# Antibody side chains at a loop-centered site on a TonB-dependent receptor

The site considered here sets nonpolar side chains and exposed loop backbone beside charged groups. A binder must cover the nonpolar surface while giving the polar groups partners to replace the water it displaces. The target is a sequence from a Rhodanobacteraceae TonB-dependent receptor, possibly a single domain, and the binder is an antibody Fv. All structures and binding outcomes are computed, with no measured affinities behind them.

Target: MSNVSGKTSNGFTYEADYQPASAGRINWTATFRHKGDYAGMRHGCVHGMLGIPAEAVDEAVKVDIESTWTDAA

Starting Fv: VH: QVQLLQSGAELVRPGASVTLSCKASGYTSTSGYIHWVKQTPVRGLDWIGAFDTITGYEASNQKVKGRAILTADKSSSTAYMELRSLTSEDSAVYYCTRVSLSFALDVWGTGTTVTVSS VL: DVLMTQTPLSLPVSLGGQASISCRSSQSLLQSSGNILLEWYLQKPGQSPKLLIYKASNRASGVPDRFSGSGSGTDFTLKISRVETEDLGVYYCFQAYDAPGTFGGGTKLEIK

Heavy- and light-chain residues carry the prefixes H: and L:, and target residues carry none. Numbering is sequential along each chain. Each mutant is built on and compared with the reference, the best design so far, which is initially the starting Fv.

## 1. L:Y97H

L:Y97 in CDR-L3 packs against H47 and forms a backbone-to-backbone hydrogen bond with G48. The histidine mutant is a poorer predicted binder and has no reliable pose. Histidine could still make the backbone bond, so its smaller, more polar ring is probably a worse fit against H47.

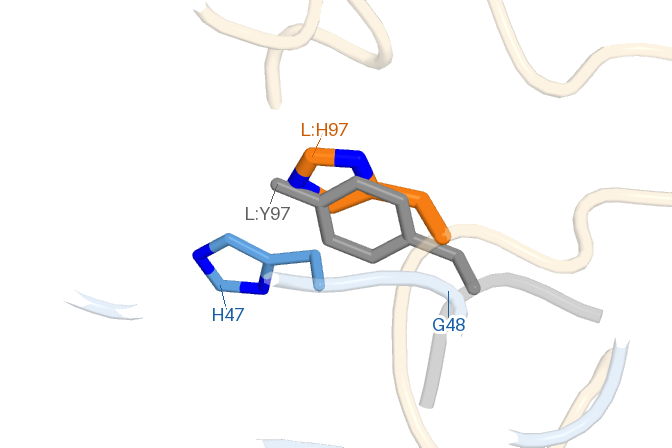
L:Y97H near H47 and G48, with the old side chain gray, the new one orange and target residues blue. Dashes in these pictures mark polar contacts in a single prediction; the text goes by what most predictions agree on, which may be fewer bonds.

## 2. H:T30Y and H:H35M

In CDR-H1, H:T30 only grazes E55, while H:H35 packs against L50. The calculation strongly disfavors this pair, and the complex cannot be placed with confidence. Methionine may lack the shape and polarity needed beside L50, although the added bulk of tyrosine could also be responsible.

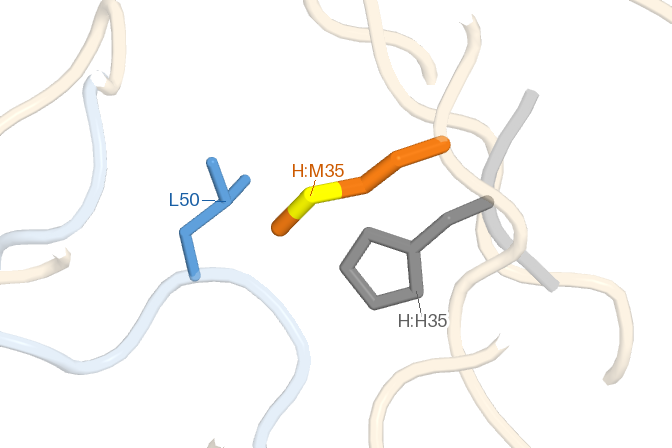
H:H35M beside L50.

## 3. L:Q31S and L:A99N

L:Q31 in CDR-L1 hydrogen-bonds to the backbone of H47. L:A99 in CDR-L3 rests against A23, with a hydrogen bond between their backbones. This mutant is expected to be a much weaker binder and yields no dependable pose. Serine may be too short to reach H47, and asparagine may crowd A23, but the two effects are not separated.

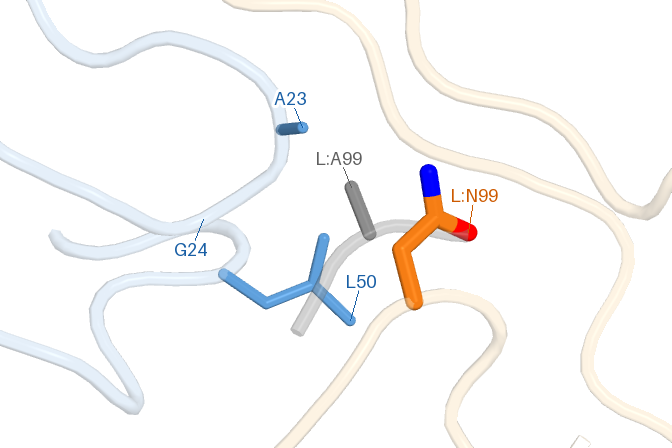
L:A99N with A23, G24 and L50.

## 4. H:S31N, H:V99P and H:F103G

H:S31 in CDR-H1 and H:V99 and H:F103 in CDR-H3 all pack against P53, and H:V99 also covers G51. The triple mutant is predicted to bind worse, and its pose is uncertain. Removing the phenyl ring plausibly uncovers nonpolar surface, though no single mutation can be blamed.

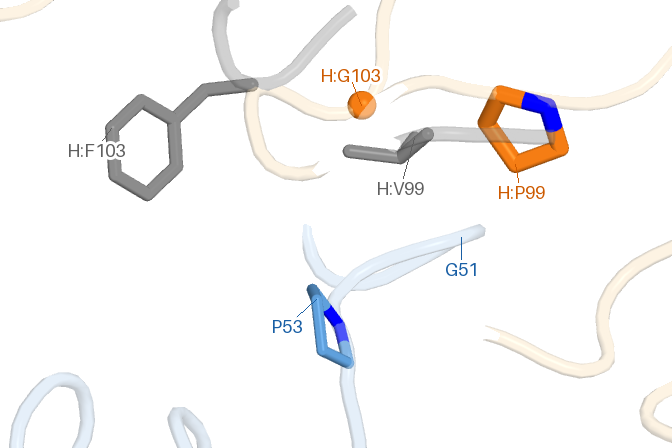
H:F103G and H:V99P near G51 and P53.

## 5. H:F103I and L:S32V

H:F103 lies against P53, and L:S32 in CDR-L1 hydrogen-bonds to D64. Replacing both is disfavored by the calculation, which finds no convincing pose. Isoleucine lacks a flat aromatic face, and valine offers the carboxylate no side-chain donor. Either loss could matter.

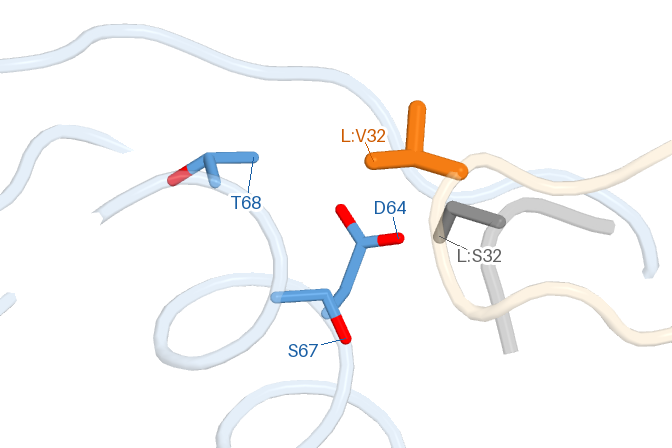
L:S32V with D64, S67 and T68.

## 6. H:V99A, L:Q31H and L:D98A

H:V99 covers G51 and P53, and L:Q31 bonds to the H47 backbone. L:D98 in CDR-L3 forms a salt bridge with R25 and a hydrogen bond with H47. The result is a far poorer predicted binder with no trustworthy pose. Reduced packing, altered hydrogen-bond geometry and the missing charge may all contribute.

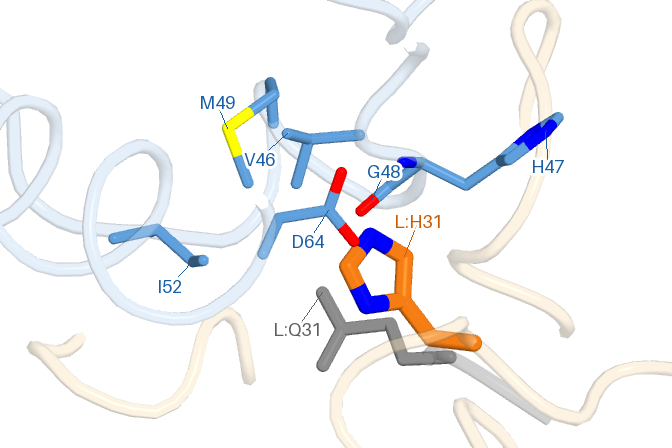
L:Q31H laid onto the earlier design's pose, near H47, G48, M49 and D64.

## 7. H:D52N

H:D52 in CDR-H2 makes no persistent contact with the target. Its neutral amide counterpart is predicted to bind worse and gives no reliable pose. The contacts do not explain this result.

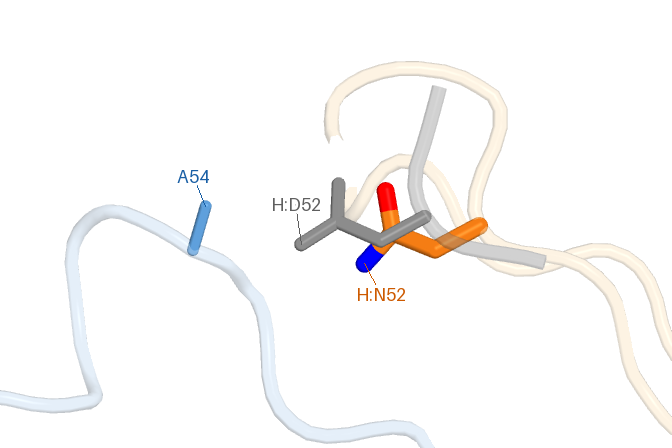
H:D52N with A54.

## 8. L:A96L

L:A96 in CDR-L3 makes only marginal contact with G48. Leucine here is favored by the calculation, and the mutant becomes the reference. The longer side chain reaches L50, which already packs against H:Y33, H:H35 and H:W47 in the starting Fv. More complete burial of this nonpolar residue is the likely benefit.

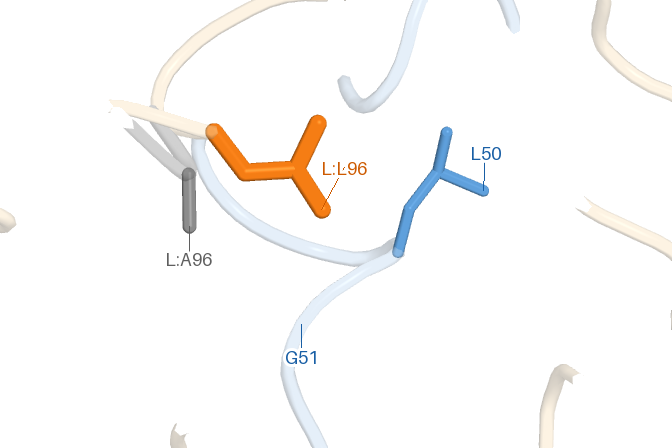
L:A96L beside L50 and G51.

## 9. H:V99P, H:F103Y and L:S32R

In the reference, H:V99 packs against G51, I52 and P53, H:F103 against I52 and P53, and L:S32 hydrogen-bonds to D64. This mutant is expected to be a stronger binder, and all three mutations carry forward.

H:P99 only brushes G51, but H:Y103 retains the aromatic packing and extends it to A56. L:R32 forms a salt bridge with D64 and lies against D64, S67 and T68 on the target helix. These broader contacts may account for the gain, though credit cannot be divided. Proline, also present in mutant 4, is evidently tolerated in this combination.

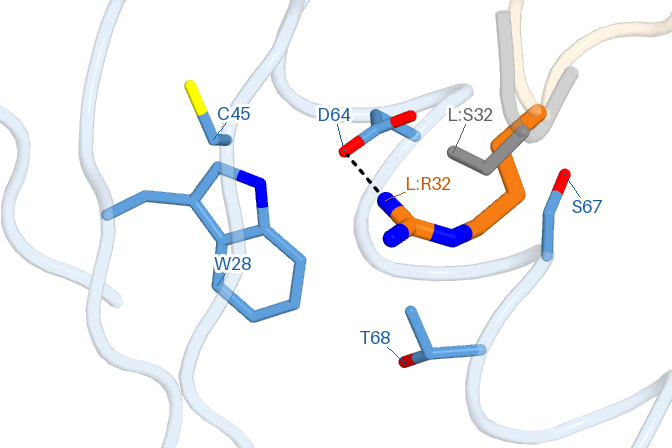
L:S32R with W28, C45, D64, S67 and T68.

## 10. H:Y103Q and L:S33R

H:Y103 covers I52, P53 and A56, whereas L:S33 in CDR-L1 lightly touches V63 and S67. The calculation disfavors the double mutant. H:Q103 keeps only glancing contact with G51 and I52, and new packing of L:R33 on V63 and L:D98 on R25 apparently fails to compensate. Together with the glycine and isoleucine variants, this suggests a preference for an aromatic ring at H:103, although each came with other mutations.

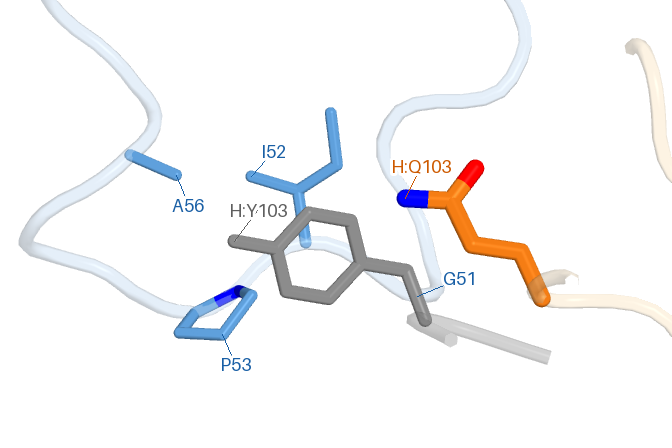
H:Y103Q with G51, I52, P53 and A56.

## 11. H:Y57E and L:R32N

H:Y57 in CDR-H2 packs against A21, and L:R32 pairs with D64 while contacting S67 and T68. The double mutant is a better predicted binder and replaces the reference.

H:E57 scarcely reaches A21. L:N32 hydrogen-bonds to D64 and packs against D64 and T68, and L:Y97 gains a hydrogen bond to H47. A neutral donor thus seems sufficient for D64, and the compact amide may let the light chain settle better. The contribution of H:Y57E remains unresolved.

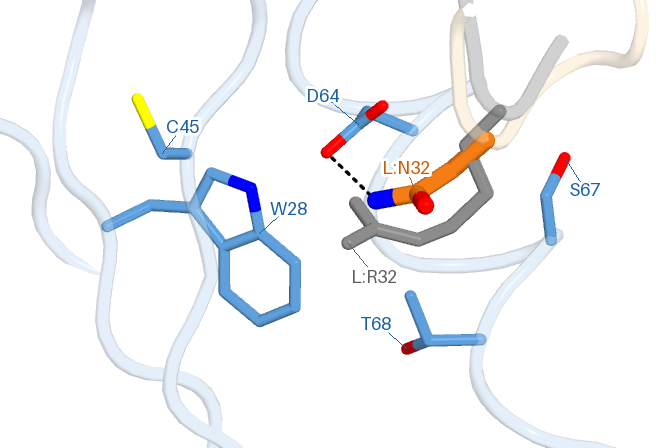
L:R32N with W28, C45, D64, S67 and T68.

## 12. L:D98S

L:D98 hydrogen-bonds to H47 in the reference. With serine, the Fv is expected to be a weaker binder. L:S98 holds no steady contact, and the bond from L:Y97 to H47 also disappears. The carboxylate probably helps organize CDR-L3 against H47, consistent with the alanine substitution in mutant 6.

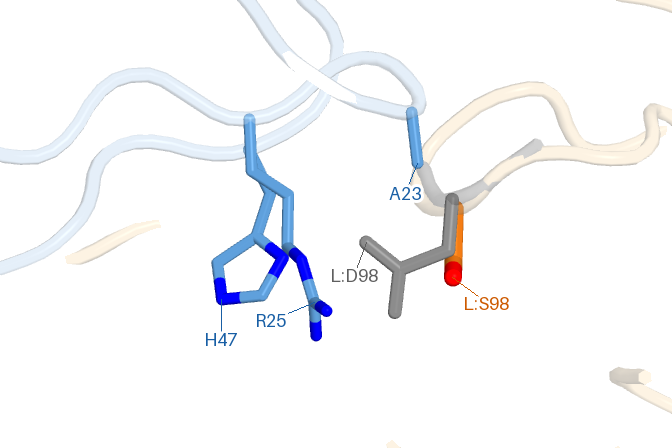
L:D98S near A23, R25 and H47.

## 13. H:S29F

H:S29 in CDR-H1 makes a faint contact with E55. The phenylalanine mutant is predicted to bind better and is adopted as the reference. H:F29 has no lasting target contact, but H:S31 gains a backbone-to-backbone hydrogen bond with A54. This position commonly holds a buried hydrophobic residue in antibodies, so the ring may act by shaping the loop from within.

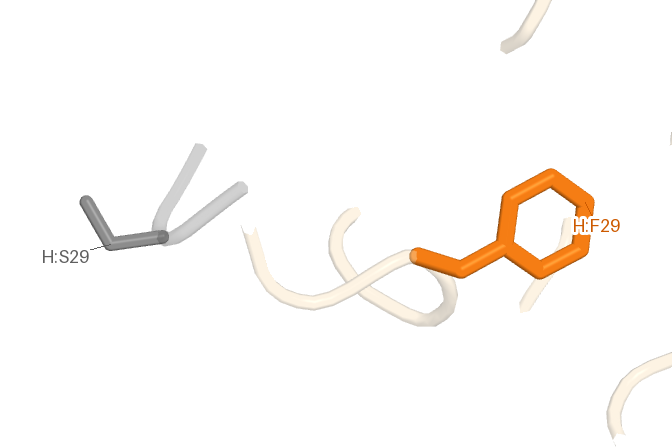
H:S29F, with the old binder laid onto the new pose and no target residue close enough to draw.

## 14. L:L37Y

L:L37 in CDR-L1 sits at the edge of contact with H47 and G48. Tyrosine makes this a much poorer predicted binder. L:Y37 merely skims G48, a contact change too small to explain the result. The larger ring might disturb neighboring antibody loops.

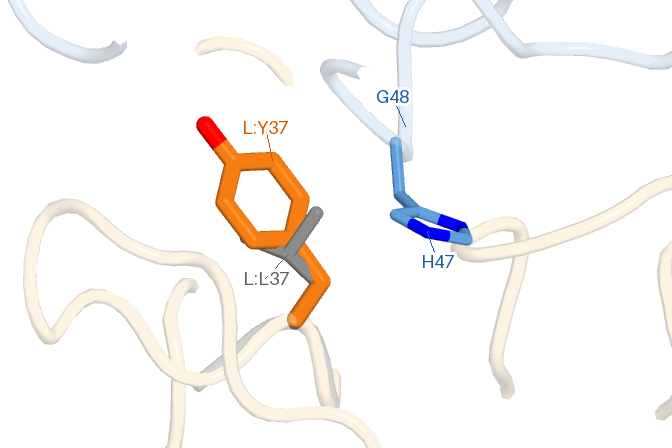
L:L37Y near H47 and G48.

## 15. H:S100V

H:S100 in CDR-H3 is in slight contact with P53. Valine leaves predicted binding essentially unchanged, and the reference is retained. H:V100 touches P53 just as lightly, so its added nonpolar surface probably goes unused.

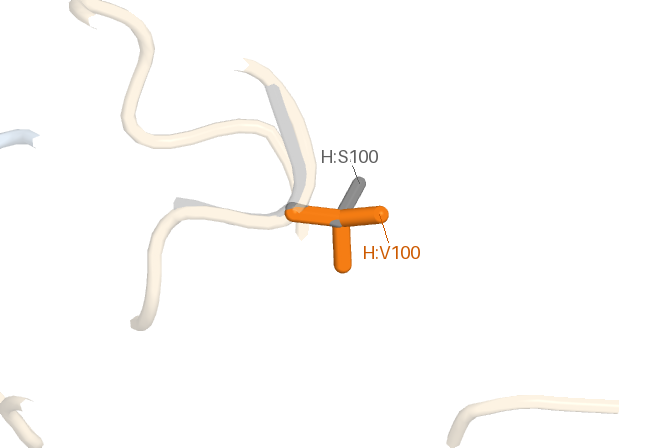
H:S100V, with no target residue close enough to draw.

## What the predictions favor at this site

The best design is mutant 13, which carries H:S29F, H:Y57E, H:V99P, H:F103Y, L:S32N and L:A96L. It is predicted to bind far better than the starting Fv, and its interface is modelled with confidence.

Final Fv: VH: QVQLLQSGAELVRPGASVTLSCKASGYTFTSGYIHWVKQTPVRGLDWIGAFDTITGEEASNQKVKGRAILTADKSSSTAYMELRSLTSEDSAVYYCTRPSLSYALDVWGTGTTVTVSS VL: DVLMTQTPLSLPVSLGGQASISCRSSQSLLQNSGNILLEWYLQKPGQSPKLLIYKASNRASGVPDRFSGSGSGTDFTLKISRVETEDLGVYYCFQLYDAPGTFGGGTKLEIK

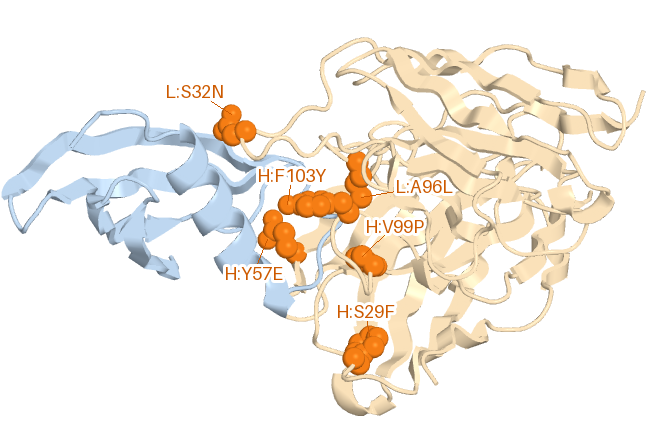
The final complex, with the target pale blue, the binder pale orange and side chains that differ from the start as orange spheres.

The predictions favor close packing around the target loop from G48 to I52. L50 is enclosed by H:Y33, H:H35, H:W47 and a leucine at L:96, and H:H35 also hydrogen-bonds to its backbone. An aromatic residue appears best at H:103. In the final model this tyrosine packs against G48, M49 and I52 and bonds backbone-to-backbone with G51, while H:P99 and H:S102 add cover on I52.

The surrounding groups call for well-placed polar partners. Aspartate at L:98 pairs with R25 and H47, glutamine at L:31 reaches the H47 backbone, and a donor such as asparagine at L:32 serves D64. Tyrosine at L:97 and alanine at L:99 pack against H47 and A23 and make backbone bonds to G48 and A23, respectively. Phenylalanine at H:29 seems to support the H:S31 backbone bond to A54 indirectly.

Single mutations argue against tyrosine at L:37, histidine at L:97, serine at L:98 and asparagine at H:52. Combined mutations argue, less directly, against a nonaromatic H:103, a nonpolar L:32, and replacing H:H35, L:Q31 or L:A99.